Engineer: The target is an RNA-binding S4 domain-containing protein from unclassified Betaproteobacteria.

Target sequence: MPEKDDPRVRLDKWLYAARFYKTRTIAAQAIESGRARVDDQRVKPSYAVKAGTRITLSKDSLVWKVEVTAVSDKRGPASEAARLYRESTESAAVREEEIAKRKAVAASAPRTSGRPTKRDRRKLHSFFEKN

Starting minibinder: QSYSFEVPYIDPDTGKIEVATLYAKSIDQIRDRLRMMLEDGEISKKQFKEDFKENKKEFLKWRKRMKALKKNQ

The predicted pose of the binder on its target:
Amino acid sequence: MPEKDDPRVRLDKWLYAARFYKTRTIAAQAIESGRARVDDQRVKPSYAVKAGTRITLSKDSLVWKVEVTAVSDKRGPASEAARLYRESTESAAVREEEIAKRKAVAASAPRTSGRPTKRDRRKLHSFFEKN
Amino acid sequence: QSYSFEVPYIDPDTGKIEVATLYAKSIDQIRDRLRMMLEDGEISKKQFKEDFKENKKEFLKWRKRMKALKKNQ
Repeated sequence: MPEKDDPRVRLDKWLYAARFYKTRTIAAQAIESGRARVDDQRVKPSYAVKAGTRITLSKDSLVWKVEVTAVSDKRGPASEAARLYRESTESAAVREEEIAKRKAVAASAPRTSGRPTKRDRRKLHSFFEKN
Repeated sequence: QSYSFEVPYIDPDTGKIEVATLYAKSIDQIRDRLRMMLEDGEISKKQFKEDFKENKKEFLKWRKRMKALKKNQ
């Protein structure tokens, strides 16, 4: 057992490790915009996460209310990520209801299907690809 | 209201090229977002320098336009 181990994990790293966001940077901006909050309050991305920390986050207009059960900055497979938090059955049920509502609305509304791609990936380091 | 910019990067989990859409309210936030991607190996040091230089310039233009729009309302 480490004597001085203080597992200070930033909220942005923890959200990345828990697989709520694809990168720490996207997690950080979600925190800064108020889409991820601690105890319903805005915090900095550097907020130190502890077991018992309660996080509310919004992704794609869907809400997750979770409690941190383990502190980690390592992003493993989804099964390990799921062990970092606990979501209440109420939170999951509310989200399921919202998904169903969106399906009903989508059946009667136009879709934003015309924004799938940007050819900006050519900018991404063709040099890097040239090994 | 926030300045929006795109950053192509390599997803460390998959090795695929992805594009992040990032938002910033200050030049410091632009730098911090790009620095974090650099630290994670998602972009190179060369891309960090180029994207920061470009987006700092574009942010200043954007901010000037936003101030002008507010003043005209």

Analyst: Every structure and binding effect discussed here is computed, and none is measured.

Engineer: What does the binder substitution I17→M do?

Analyst: I17, on the binder's second strand, has no lasting contact with the target. The substitution is predicted to be helpful, and this design becomes the current lead. The binder settles differently, but M17 finds no consistent partner either, so the contacts don't explain the gain.

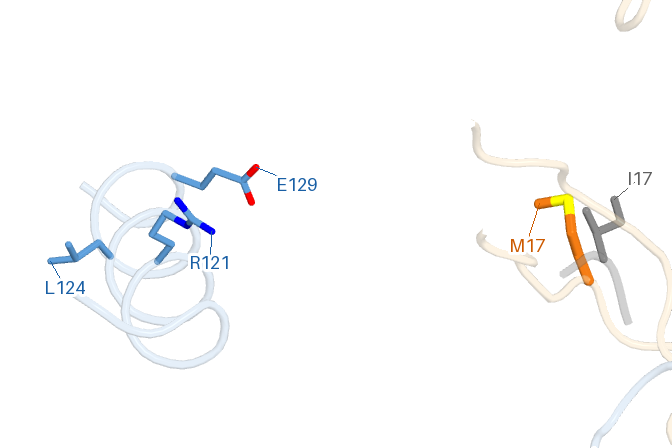
I17→M with target R121, L124 and E129, showing the old side chain in gray, the new one in orange and target residues in blue. These views use one predicted model apiece and draw its polar contacts as dashes; some don't hold up in repeat predictions, and the text doesn't count them.

Engineer: What about T21→S + Y23→F + M36→F + E42→R?

Analyst: Binder T21 and Y23 make backbone hydrogen bonds to target Q29. M36 lies against target R24, T25 and A28, and E42 against target T23. The set is predicted to be very harmful and leaves no reliable binding mode. A rigid ring at 36 or a positive charge near target K22 and R24 could be responsible.

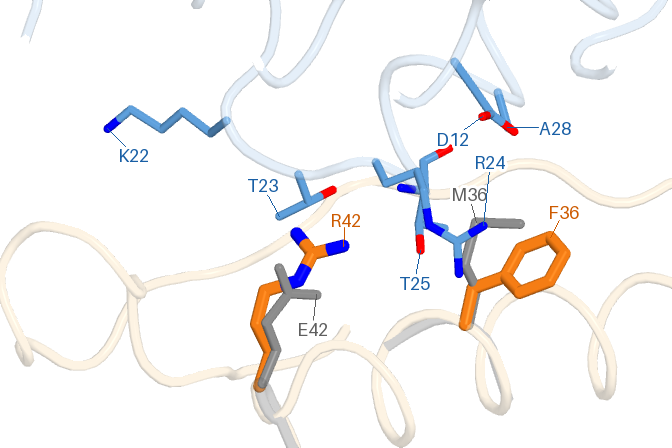
M36→F and E42→R laid onto the earlier pose, with target K22, T23, R24, T25 and A28.

Engineer: And R33→Y, in the binder's first helix?

Analyst: R33 rests on target T25 and Q29, hydrogen-bonds to that glutamine and forms a salt bridge with target E32. Tyrosine is predicted to diminish binding. It keeps the packing but offers E32 only a hydrogen bond, and the binder moves, losing T21's backbone bond to target Q29. Those losses may outweigh what the ring offers in this design.

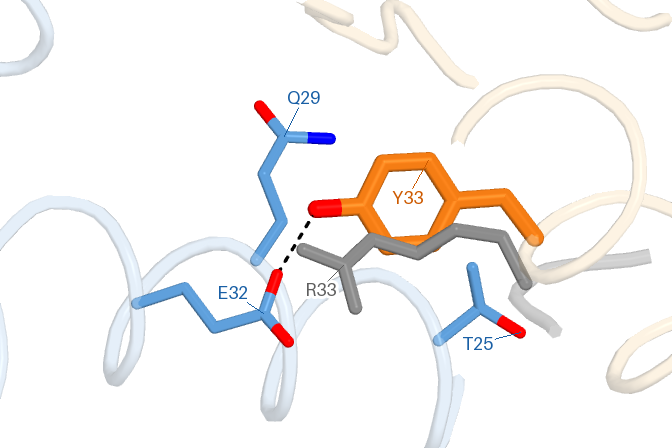
R33→Y with target T25, Q29 and E32.

Engineer: How does P12→K fare?

Analyst: P12, in a binder loop, just grazes target Y16. Lysine is predicted to boost binding and joins M17 in the current lead. It has no regular partner on the target, though the binder repositions. Removing proline may let the loop relax, but the contacts offer no explanation.

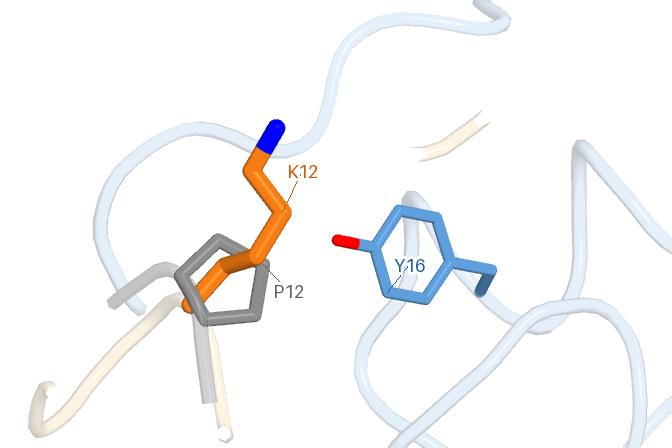
P12→K with target Y16.

Engineer: What happens with D13→I + L22→F + Q29→L + M36→G?

Analyst: Binder D13 forms salt bridges with target R19 and R75, and L22 meets target T25 and Q29. The binder's own Q29 brushes target E32, while M36 covers target R24 and T25. Predicted binding falls sharply, and no dependable placement emerges. Lost charge pairing and a helix-loosening glycine are plausible causes, though neither is isolated.

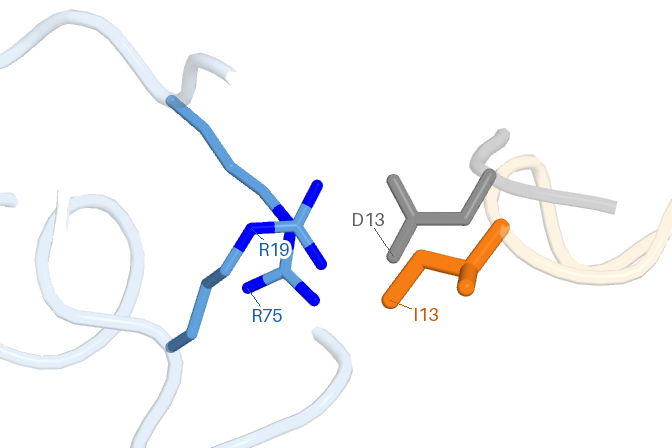
D13→I laid onto the earlier pose, with target R19 and R75.

Engineer: And Y9→L + D13→E + R33→S + M37→L?

Analyst: Binder Y9 sits against target T23, and R33 and M37 against target T25. D13 pairs with target R19 and R75, and R33 with target E32. This design is predicted to be very harmful. L9 hardly reaches T23, E13 keeps only R19, and S33 hydrogen-bonds to target Q29, leaving E32. L37 touches T23 and T25, binder E18 meets target K22, and binder T21 loses its backbone bond. The new contacts apparently cannot make up for the lost ones.

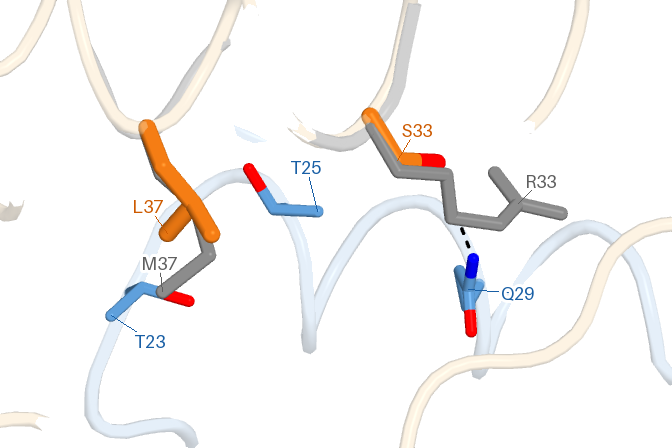
R33→S and M37→L with target T23, T25 and Q29, the old binder laid onto the new pose.

Engineer: What does A20→M do on the second strand?

Analyst: A20 only skims target I26. Methionine is predicted to be harmless, with no clear benefit, so the current lead stays. It reaches across target T23, T25 and I26. As the binder adjusts, its R33 gains a hydrogen bond to target Q29 and its D40 leans on target R24, but T21's backbone bond goes. The gains and the loss may cancel.

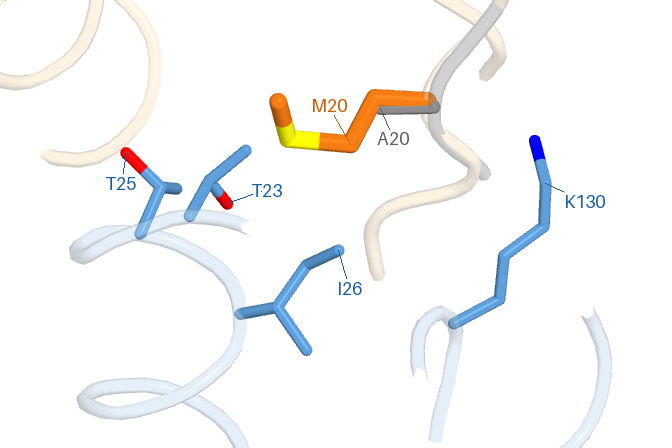
A20→M with target T23, T25 and I26, the old binder laid onto the new pose.

Engineer: What about A20→M + I30→L + R33→Y + E54→I?

Analyst: Binder A20 skims target I26, and R33 touches target T25 and pairs with target E32. I30 and E54, in the first and second helices, have no persistent target contacts. The combination is predicted to boost binding, and all four enter the current lead. M20 spans target T23, T25 and I26, while Y33 lies on target T25 and Q29 and hydrogen-bonds to E32. L30 and I54 gain no partners, and binder T21's backbone bond is lost. Neither M20 nor Y33 helps alone, so the substitutions may cooperate, or those at 30 and 54 may act through the binder's fold.

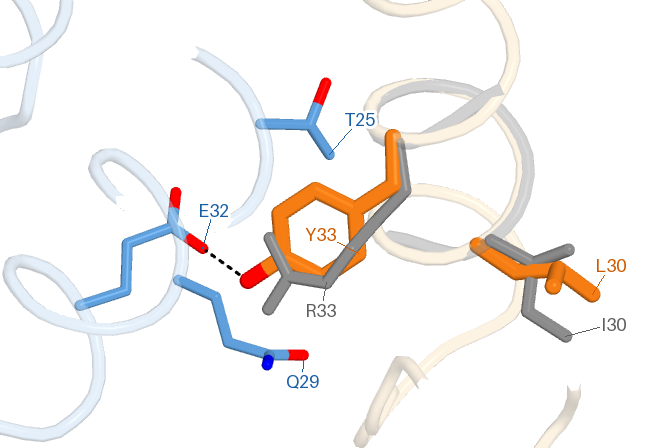
R33→Y and I30→L with target T25, Q29 and E32, the old binder laid onto the new pose.

Engineer: Suppose position 33 goes back, with Y33→R?

Analyst: That removes the ring from target T25 and Q29 and the hydroxyl from target E32. The reversal is predicted to be harmful. Arginine keeps the packing, hydrogen-bonds to Q29 and restores the E32 salt bridge, but binder E18 loses its bridge to target K22. Tyrosine is therefore favored here, unlike earlier, which suggests that the preference depends on the rest of the binder.

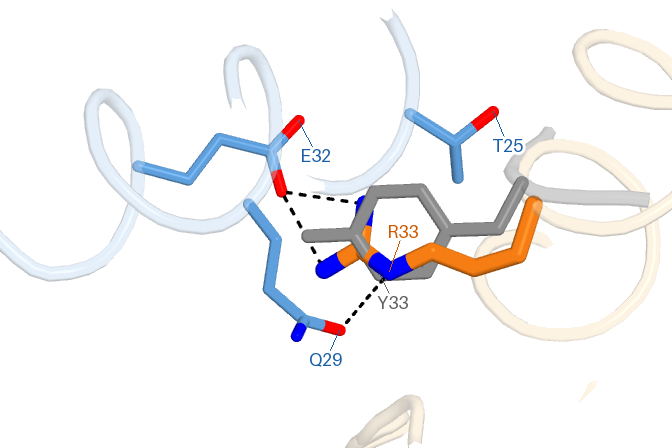
Y33→R with target T25, Q29 and E32.

Engineer: How about S2→G + M20→I + Y23→T + L69→K?

Analyst: Binder S2 and L69 don't engage the target consistently. M20 covers target T23, T25 and I26, and Y23 holds target Q29 through packing and a backbone bond. The design is predicted to diminish binding. I20 reaches only I26, the new threonine keeps only the backbone bond, and binder M36 leaves T25. Thinner packing is the likely cost.

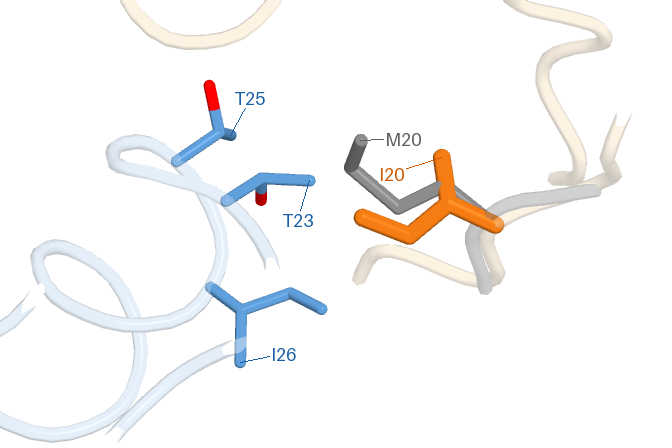
M20→I with target T23, T25 and I26.

Engineer: What does L22→K do by itself?

Analyst: L22, on the second strand, nestles against target T25. Lysine is predicted to be very harmful, and the binder can no longer be placed with confidence. Leucine suits threonine's methyl group, whereas a charge is probably costly to bury there, especially near the target's basic residues.

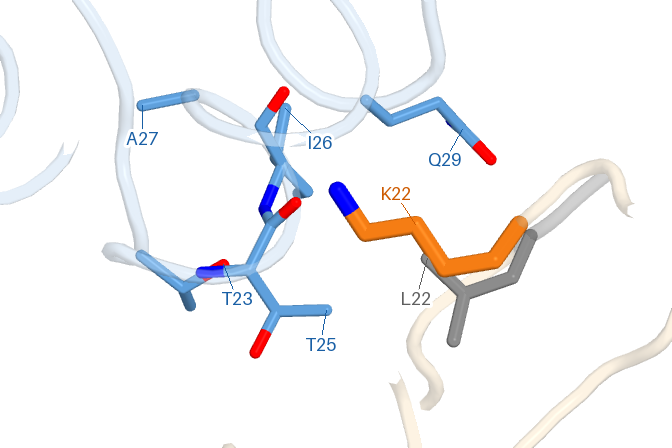
L22→K laid onto the earlier pose, with target T23, T25, I26, A27 and Q29.

Engineer: And M37→Q?

Analyst: M37 meets target T25 from the first helix. Glutamine is predicted to diminish binding greatly. It hydrogen-bonds to T25, but the binder moves and its E18 loses the salt bridge to target K22. The two side chains are similar in length, so nonpolar contact seems to matter more here than an added hydrogen bond.

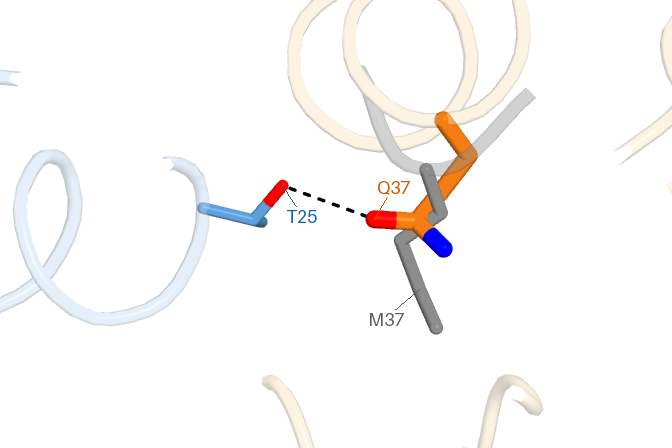
M37→Q with target T25.

Engineer: What comes of E18→W + T21→Q + Y23→N + M36→F?

Analyst: Binder E18 pairs with target K22. T21 lightly touches target Q29, which Y23 both bonds to and rests against, and M36 covers target R24, T25 and A28. The prediction is a large loss of binding, with no trustworthy arrangement. Tryptophan cannot keep the salt bridge, and phenylalanine may fit poorly where methionine can bend, but their effects can't be separated from the others.

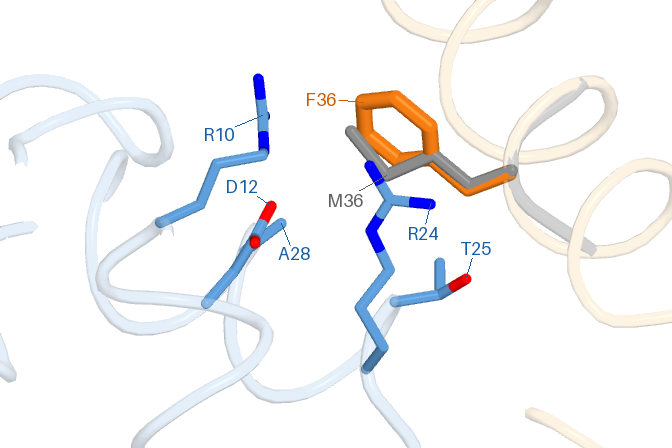
M36→F laid onto the earlier pose, with target R10, D12, R24, T25 and A28.

Engineer: And D11→E + E18→P + L22→F + Y23→F?

Analyst: Binder D11 and E18 both pair with target K22, while L22 contacts target T25 and Y23 holds target Q29. Together these are predicted to be very harmful, leaving the complex too uncertain to read. Proline removes a charge and may disrupt the strand, and a ring at 22 could crowd T25.

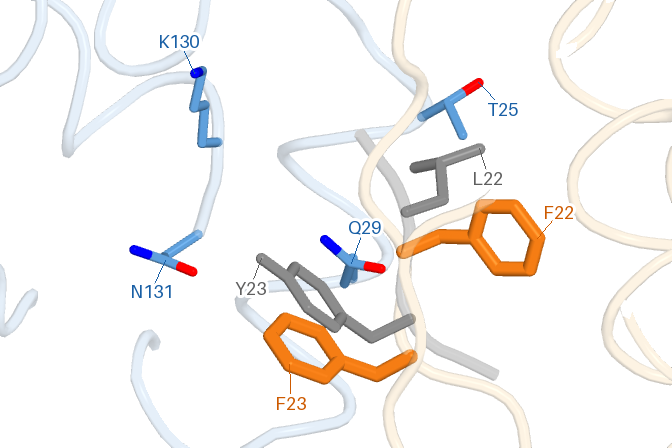
Y23→F and L22→F laid onto the earlier pose, with target T25 and Q29.

Engineer: What about L22→N alone?

Analyst: This again replaces the leucine against target T25. Binding is predicted to diminish steeply. In a rearranged complex, asparagine touches and hydrogen-bonds to target Q29 instead, and binder Y23 loses its packing there. With both lysine and asparagine faring badly, position 22 appears to need a hydrophobic side chain.

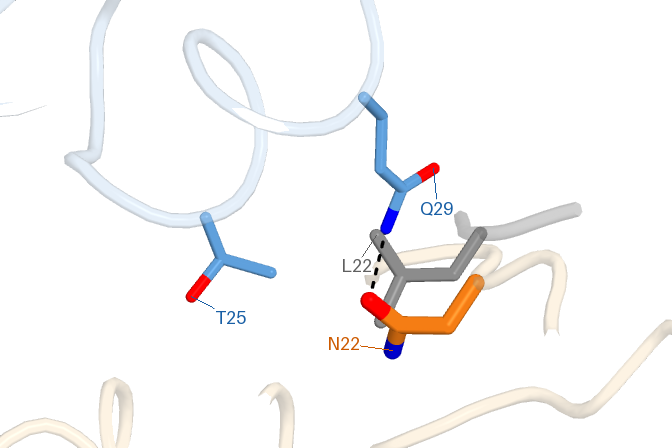
L22→N with target T25 and Q29.

Engineer: How does Y9→K + D11→L + E18→R + E42→P do?

Analyst: Binder Y9 leans on target T23, D11 and E18 bridge to target K22, and E42 brushes target T23 and T25. The set is predicted to be severely harmful, with no credible binding mode. It removes three acids and adds two bases facing a positive stretch of the target, so repulsion is a reasonable guess.

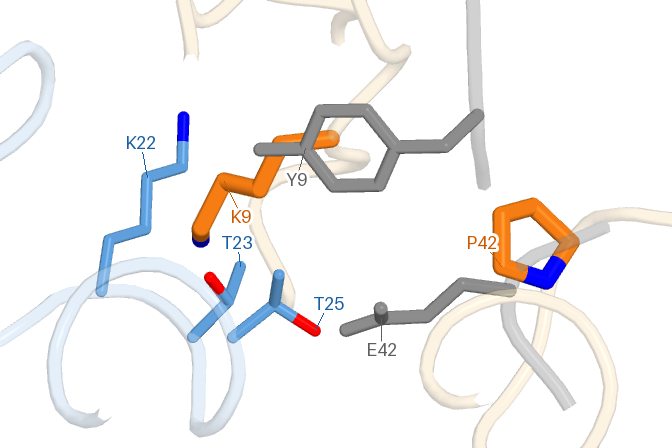
E42→P and Y9→K laid onto the earlier pose, with target K22, T23 and T25.

Engineer: And E18→K + T21→H + Y33→M + E42→Q?

Analyst: Binder E18 pairs with target K22, and Y33 engages target T25, Q29 and E32. T21 grazes target Q29, as E42 does target T23 and T25. This design is predicted to diminish binding heavily, and its position on the target is unresolved. Lysine at 18 may repel the target's lysine, and methionine lacks the hydroxyl that bonds to E32.

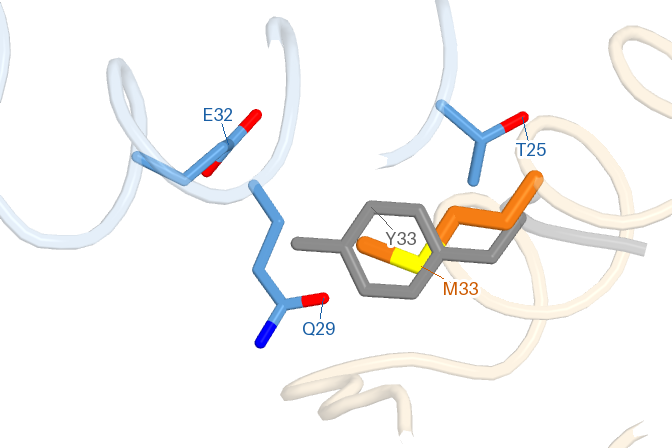
Y33→M with target T25, Q29 and E32.

Engineer: What about K12→L + M20→V + K25→E + L34→I?

Analyst: In the current lead, K12 faintly contacts target Y16 and M20 spans target T23, T25 and I26. Binder K25 and L34 lack stable target contacts. The design is predicted to be harmful. Contacts at 12, 25 and 34 are unchanged, but V20 reaches only I26. The binder moves, bringing its D40 against target R24 and separating its E18 from target K22. As with isoleucine, a branched residue at 20 may lack reach, though neither appears as a lone substitution.

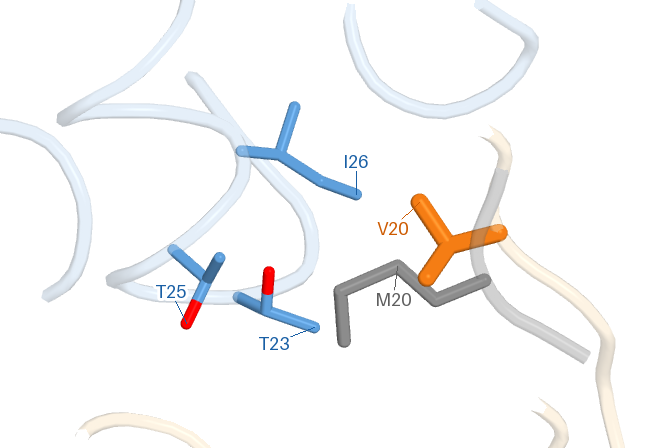
M20→V with target T23, T25 and I26.

Engineer: Which design comes out best overall?

Analyst: The one carrying P12→K + I17→M + A20→M + I30→L + R33→Y + E54→I, which is predicted to bind far better than the start.

Its sequence: QSYSFEVPYIDKDTGKMEVMTLYAKSIDQLRDYLRMMLEDGEISKKQFKEDFKINKKEFLKWRKRMKALKKNQ

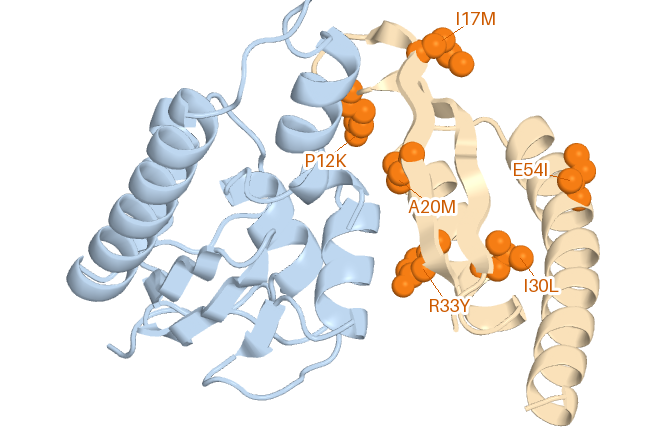
The whole final complex, with the target pale blue, the binder pale orange and side chains that differ from the start as orange spheres.

Engineer: So what does this target want from a binder?

Analyst: The predictions favor nonpolar packing around target T25, supplied by binder M20, L22, Y33, M36 and M37. The evidence is clearest for leucine at 22 and methionine at 37. A long side chain at 20 also reaches target T23 and I26, while tyrosine at 33 bonds to target E32 but beats arginine only in the later design. Binder Y9 covers target T23, and Y23 holds target Q29 by packing and a backbone bond.

Around that center, the predictions favor acids facing the target's bases: binder D11 and E18 for K22, D13 for R75, and E39 and D40 for R24, although no substitution isolates any of them. They argue against lysine or asparagine at 22 and glutamine at 37, even where a new hydrogen bond forms. Less certainly, since these changes come in groups, they disfavor a shorter reach at 20, phenylalanine or glycine at 36, and positive charge facing target K22.